# Redesigning a minibinder for a TonB C-terminal domain

The target was a TonB C-terminal domain-containing protein from Bacteroidota.

Target sequence: MMLKTIYFLGLFFIVPSAFGQTQQEPEALKEDKIYVKTDVPVTYPGGDEAWNLYVENNRNKTVATDNEAPAGSYTATVKFIIHKDGKMSNLEIVKDPGYGTGKETLRLVNKARDWIPAKIKNKPVTAYHEVSIHFAVP

Starting binder: DEDFEGYTIEELEELIGEYAEELGLDPEEVFNVNESYPAFNEYQNELLAEADDDTVYAYYLLYKLQRAYLEAKAAQ

Computed backbone of the complex, before any changes:
Amino acid sequence: MMLKTIYFLGLFFIVPSAFGQTQQEPEALKEDKIYVKTDVPVTYPGGDEAWNLYVENNRNKTVATDNEAPAGSYTATVKFIIHKDGKMSNLEIVKDPGYGTGKETLRLVNKARDWIPAKIKNKPVTAYHEVSIHFAVP
Amino acid sequence: DEDFEGYTIEELEELIGEYAEELGLDPEEVFNVNESYPAFNEYQNELLAEADDDTVYAYYLLYKLQRAYLEAKAAQ
Repeated sequence: MMLKTIYFLGLFFIVPSAFGQTQQEPEALKEDKIYVKTDVPVTYPGGDEAWNLYVENNRNKTVATDNEAPAGSYTATVKFIIHKDGKMSNLEIVKDPGYGTGKETLRLVNKARDWIPAKIKNKPVTAYHEVSIHFAVP
Repeated sequence: DEDFEGYTIEELEELIGEYAEELGLDPEEVFNVNESYPAFNEYQNELLAEADDDTVYAYYLLYKLQRAYLEAKAAQ
């Protein structure tokens, strides 16, 4: 029903919100909002299992040891933005225990691709995502 | 360290300039980015998709310096 007289006057009731929305397409005219809380979170293709496999197959497991970290457990966290088109930006190391673990976590995130955007009401939105990677030193 | 807390505006300007030169960036652009760091960083992230790891980290540090610089300027 592309054109079919979608402009029947009676059909304006179907889009009363089109009239009542003086902000009509404000989001199309404004900068994208960056969400923290969403209905569906940012997801790596294949979900958490695929993400964990990517990390296991690609991380430098000995980076902390090679940088002479004491025995212990080290967790680095990187935060980034996944846009509604799936592009990534604004990578930030937000927890860095040192010994190269933050830099390594940034590297892994930077090379990860094809993120699935978060959604609100079944529409993709730009949102923050965070990953943490654990490094053990025996 | 990566927050550059306690750095003076002059120190931040010097570091930003050094990274801009190393990365081949226009000094005016790195200081005269609009109020939105994300827009500049988003552009640079697209360029970083194929960059080597040290280059990516250098861009990350430049981004952190730019944020610290704008915060320091706003506090004047």

All structures and outcomes here are computed predictions, untested by experiment.

## 1. Positions 54, 57, 63 and 64

Four binder replacements, Asp54 to Leu, Tyr57 to Trp, Tyr63 to Ser and Lys64 to Tyr, were predicted to weaken binding relative to the parent, initially the starting design. The candidate had no reliable placement. Removing the salt bridges from Asp54 to target Lys103 and Lys64 to target Glu92 may have contributed.

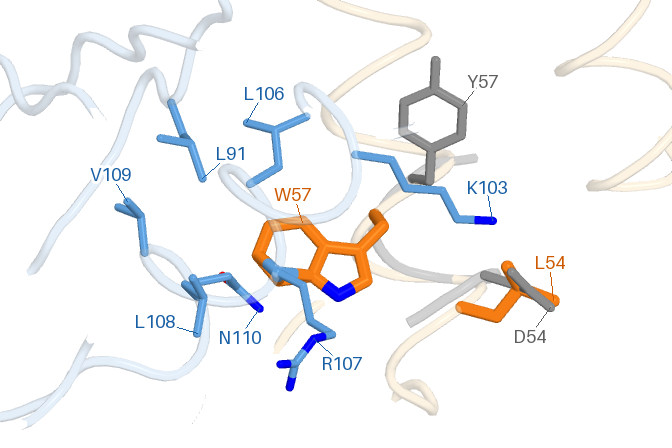
Tyr57 to Trp and Asp54 to Leu near target Lys103 and Leu106, with old side chains gray, new ones orange and target residues blue. These views use one predicted model apiece and draw its polar contacts as dashes; the text counts only contacts that most of the models share.

## 2. Position 44

Gln44 to Tyr, in helix 3, was predicted to be harmless but no improvement. The binder shifted, yet neither side chain made lasting target contact. The parent stayed.

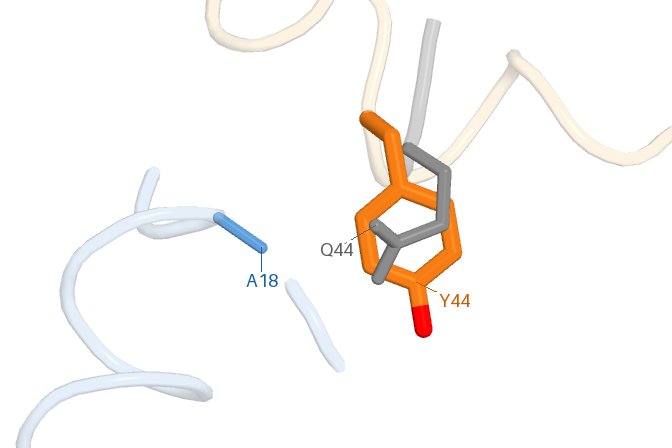
Gln44 to Tyr, with target Ala18.

## 3. Positions 49, 51, 54 and 56

With Ala49 to Ile, Ala51 to Leu, Asp54 to Pro and Val56 to Glu, the candidate was expected to be a weaker binder. Its position became uncertain. Proline could not replace Asp54's salt bridge, and glutamate put a charge where Val56 had rested against target Asn110. Either might have mattered.

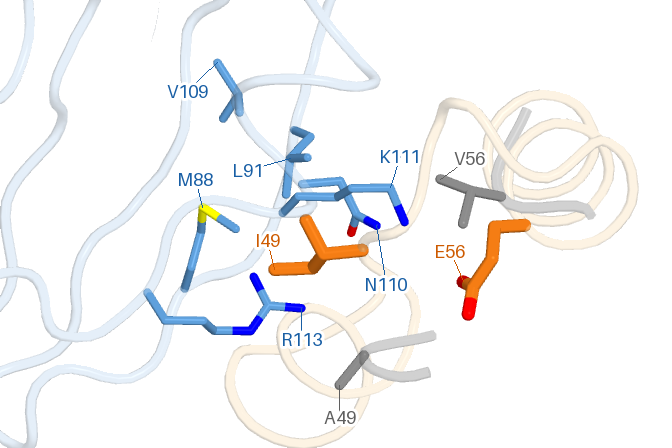
Val56 to Glu and Ala49 to Ile near target Asn110 and Arg113.

## 4. Positions 2, 46, 60 and 67

Glu2 to Asp, Glu46 to Asn, Tyr60 to Phe and Arg67 to Ile were together predicted to be harmful. No dependable complex emerged. The set removed the charges pairing Glu46 with target Lys87 and Arg67 with target Glu92, plus the hydroxyl of Tyr60, which had hydrogen-bonded to target Ile93's backbone. Their individual costs were unresolved.

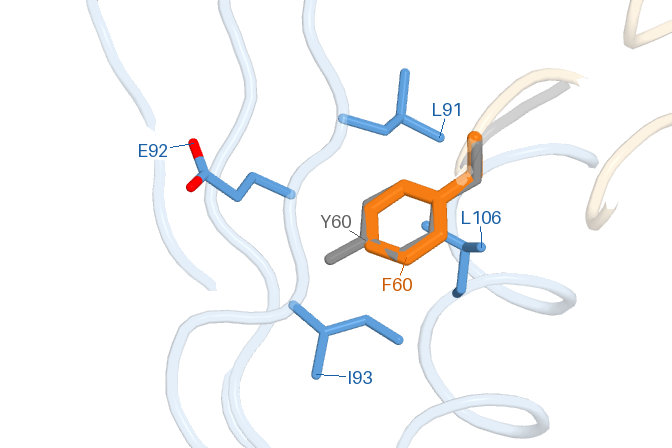
Tyr60 to Phe beside target Leu91, Glu92, Ile93 and Leu106.

## 5. Positions 2, 54, 57 and 67

Combining Glu2 to Ser, Asp54 to Glu, Tyr57 to Leu and Arg67 to Met was predicted to weaken binding, again without a trustworthy placement. Losing Arg67's salt bridge, or Tyr57's ring against target Lys103, may have outweighed any relief from removing Glu2's charge near target Asp96.

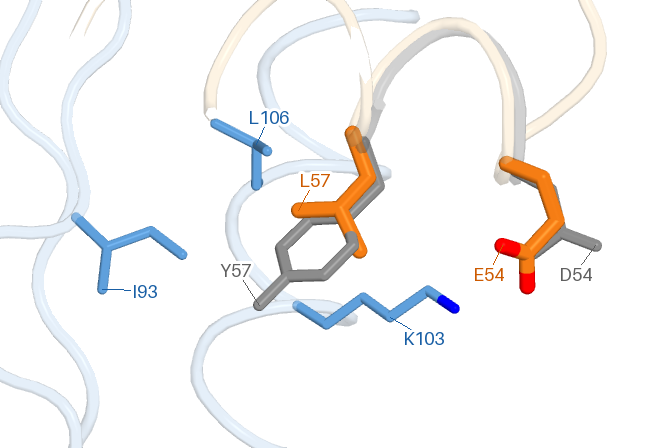
Tyr57 to Leu and Asp54 to Glu near target Lys103.

## 6. Positions 5, 38, 48 and 58

Glu5 to Ser, Pro38 to Arg, Leu48 to Met and Ala58 to Leu were predicted to strengthen binding greatly, and this candidate became the parent. The binder sat differently. Leu48, in helix 3, had only grazed target Asn110. Met48 nestled against target Leu91 and Leu106 and hydrogen-bonded to Asn110 through its backbone.

Flexible, nonpolar methionine plausibly suited those leucines, though its contribution was not isolated. Position 38 traded a glancing contact with target Asn90 for one with target Gln24, while positions 5 and 58 made no steady contact.

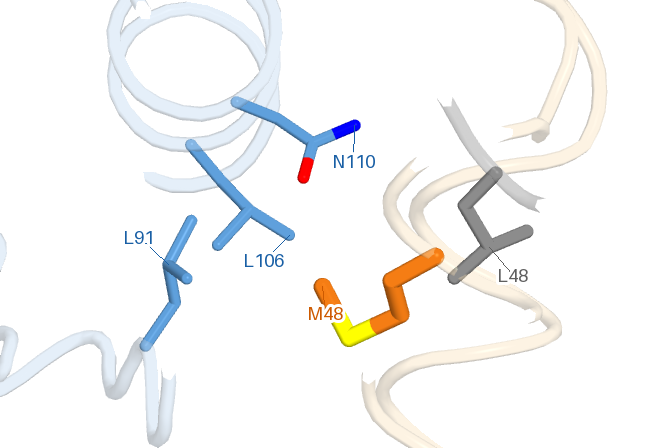
Leu48 to Met beside target Leu91, Leu106 and Asn110.

## 7. Positions 39 and 45

Ala39 to Gly with Asn45 to Lys was expected to give a much weaker binder. The complex could not be modelled reliably. Asn45 had lain against target Ser89 and hydrogen-bonded to target Asn90's backbone, a fit that long, charged lysine might not reproduce. Glycine could also have loosened helix 3.

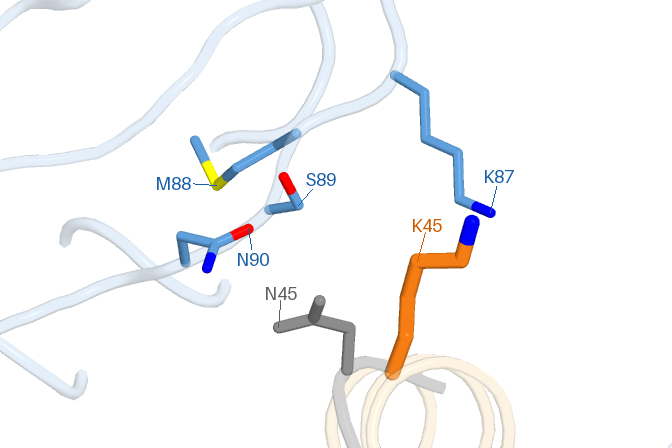
Asn45 to Lys near target Ser89 and Asn90.

## 8. Positions 53 and 57

Asp53 to Glu and Tyr57 to Phe were predicted to be very harmful. Asp53, in a loop, had formed salt bridges with target Arg107 and Lys111. In the rearranged complex, the longer Glu53 lost both and approached target Glu104, a like charge. Phe57 still met target Lys103 but lost Ile93. Keeping the charge and the ring was apparently not enough.

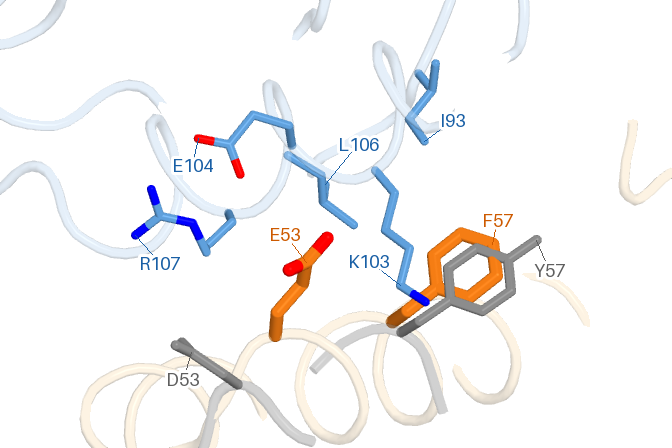
Asp53 to Glu and Tyr57 to Phe near target Lys103, Glu104 and Arg107.

## 9. Position 60

Shrinking Tyr60 to Val, in helix 4, was predicted to weaken binding. Tyrosine had covered target Glu92, Ile93 and Leu106 and hydrogen-bonded to Ile93's backbone. Valine met only target Leu91 and Leu106 in a different binding arrangement, suggesting it was too small to span the patch.

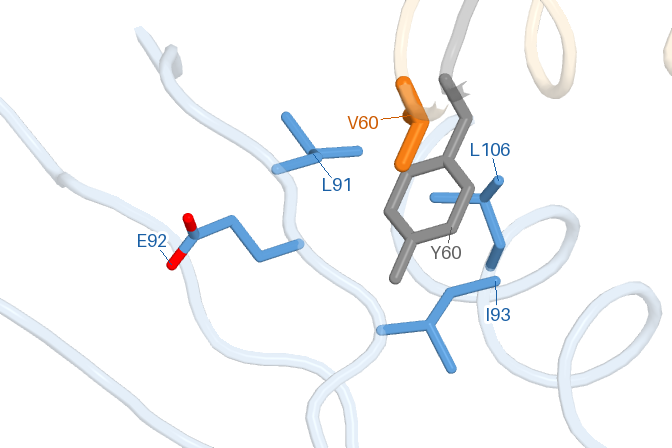
Tyr60 to Val beside target Leu91, Glu92, Ile93 and Leu106.

## 10. Positions 34 and 44

Asn34 to Gly with Gln44 to Tyr was predicted to be helpful, and both were carried forward. The binder shifted, but neither position made steady target contact before or after, leaving the gain unexplained. Tyr44 alone had been neutral in an earlier parent, so it could not simply be credited here.

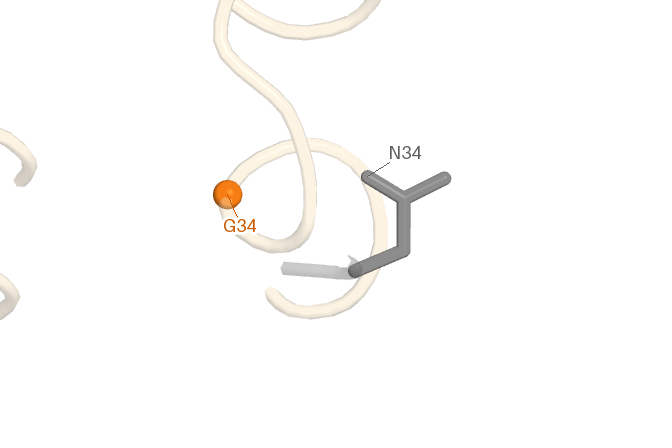
Asn34 to Gly, with no target residue nearby.

## 11. Positions 38, 41, 53 and 56

Arg38 to Glu, Asn41 to Ser, Asp53 to Gln and Val56 to Gln were predicted to weaken binding sharply. No convincing placement remained. Neutral glutamine could not keep Asp53's salt bridges to target Arg107 and Lys111, a plausible cause, although Val56's contact with target Asn110 was also at stake.

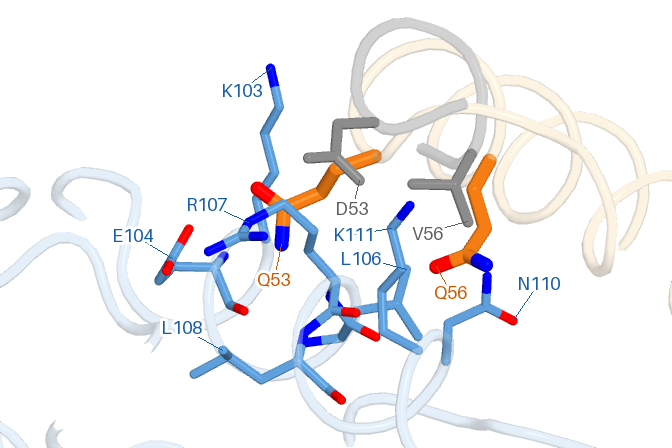
Asp53 to Gln and Val56 to Gln near target Arg107, Asn110 and Lys111.

## 12. Position 66

The candidate with Gln66 to Asn, in helix 4, was expected to be a stronger binder and became the parent. Neither residue touched the target consistently. The binder shifted, so the benefit may have been indirect.

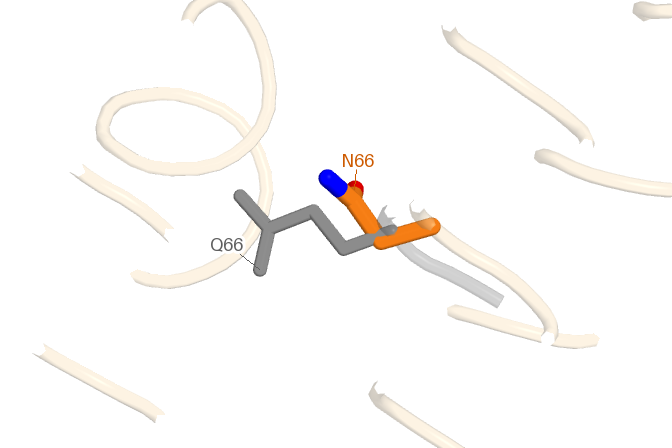
Gln66 to Asn, with no target residue nearby.

## 13. Position 56

Val56 to Ile, in helix 4, was predicted to be harmful. Isoleucine kept valine's contacts with target Leu106 and Asn110 and added Arg107, but the binder shifted. Tyr44 lost a hydrogen bond that the parent made to target Leu91's backbone, and Asn45 exchanged its bonds to target Asn90 for one to target Met88's backbone. Ala49 also settled against target Arg113. The extra bulk seemingly disturbed a better fit along helix 3.

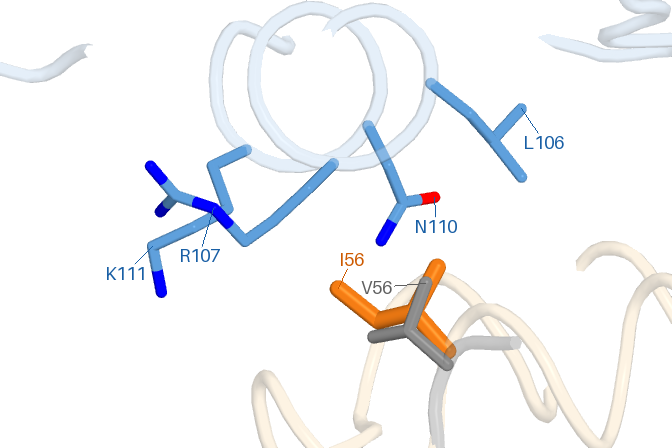
Val56 to Ile beside target Leu106, Arg107 and Asn110.

## 14. Position 60

Tyr60 to Lys was predicted to weaken binding severely, leaving the binder without a credible position. Despite the nearby acidic target Glu92, a flexible, charged chain was probably a poor substitute for a ring against target Ile93 and Leu106.

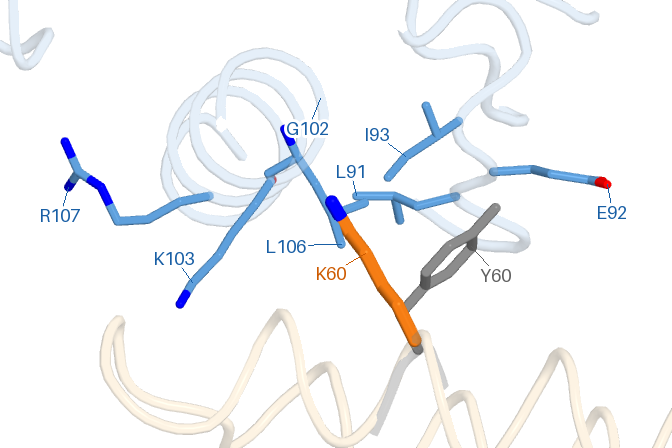
Tyr60 to Lys near target Glu92, Ile93 and Leu106.

## 15. Positions 60 and 63

Tyr60 to Trp with Tyr63 to Asn was predicted to be harmless, without displacing the parent. Tryptophan still covered target Glu92, Ile93 and Leu106, though the hydrogen bond to Ile93 disappeared. Position 63 lost its faint touch on Glu92, and Asp1 lost its backbone bond to target Asp96 as the binder shifted. Aromatic coverage seemed to matter more than these contacts.

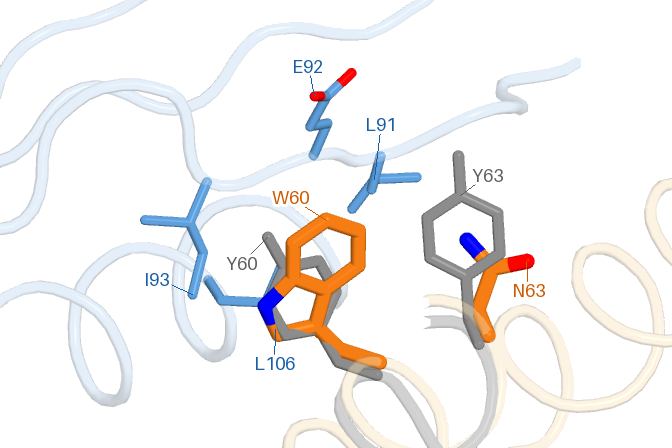
Tyr60 to Trp and Tyr63 to Asn near target Glu92 and Ile93.

## 16. Position 57

Changing Tyr57 to Arg, in helix 4, was expected to yield a far weaker binder. No reliable complex formed. Tyrosine had lain against target Lys103, and arginine may have both lost that fit and brought positive charges together.

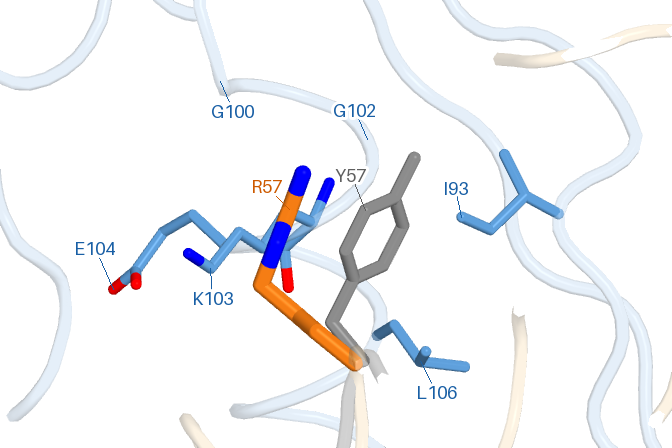
Tyr57 to Arg near target Lys103.

## 17. Positions 51 and 57

Ala51 to Asn and Tyr57 to Leu were predicted to be strongly harmful. The binder adopted another arrangement, and position 51 lost its light contact with target Asn110. Leu57 still touched target Lys103, so these contacts hardly explained so large a loss.

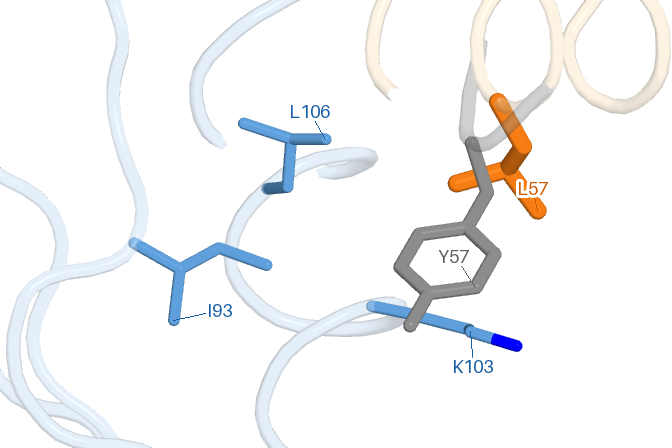
Tyr57 to Leu near target Ile93, Lys103 and Leu106.

## 18. Positions 49 and 60

Ala49 to Arg with Tyr60 to Phe left predicted binding about unchanged, and the parent stayed. Arg49 pressed against target Arg113, which alanine had only brushed, despite their like charges. Phe60 retained tyrosine's packing without its hydrogen bond, again suggesting that the ring mattered most. The binder shifted, and Asp1's bond to target Asp96 was lost.

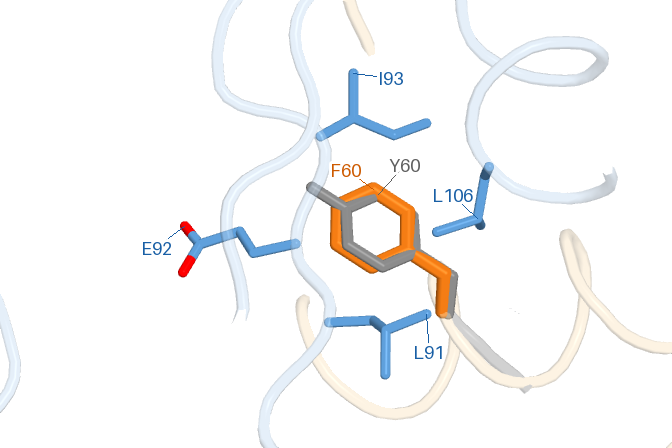
Tyr60 to Phe beside target Glu92, Ile93 and Leu106.

## What the predictions favor

Candidate 12 was the best overall, with a confidently modelled interface and far stronger predicted binding than the start. It carried Ser5, Gly34, Arg38, Tyr44, Met48, Leu58 and Asn66.

Final binder: DEDFSGYTIEELEELIGEYAEELGLDPEEVFNVGESYRAFNEYYNELMAEADDDTVYLYYLLYKLNRAYLEAKAAQ

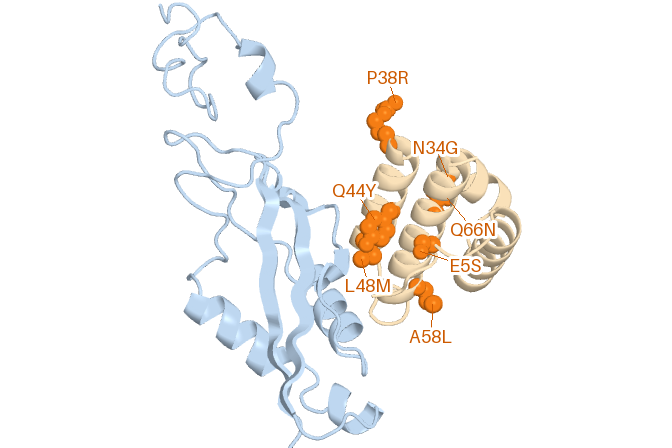
The final complex, with the target pale blue, the binder pale orange and changed side chains as orange spheres.

The predictions favored an aromatic ring at binder position 60 over target Glu92, Ile93 and Leu106, with Met48 and compact Val56 against target Leu106 and Asn110. Around that core, they favored short, acidic Asp53 facing target Arg107 and Lys111, and Tyr57 against target Lys103. In helix 3, Asn41 and Asn45 hydrogen-bonded to target Asn90, and Tyr44 to target Leu91's backbone.

Single replacements argued against valine or lysine at 60, arginine at 57 and the bulkier isoleucine at 56. Replacing Asn45 or Asp53 also looked unfavorable, though these positions were only changed alongside others.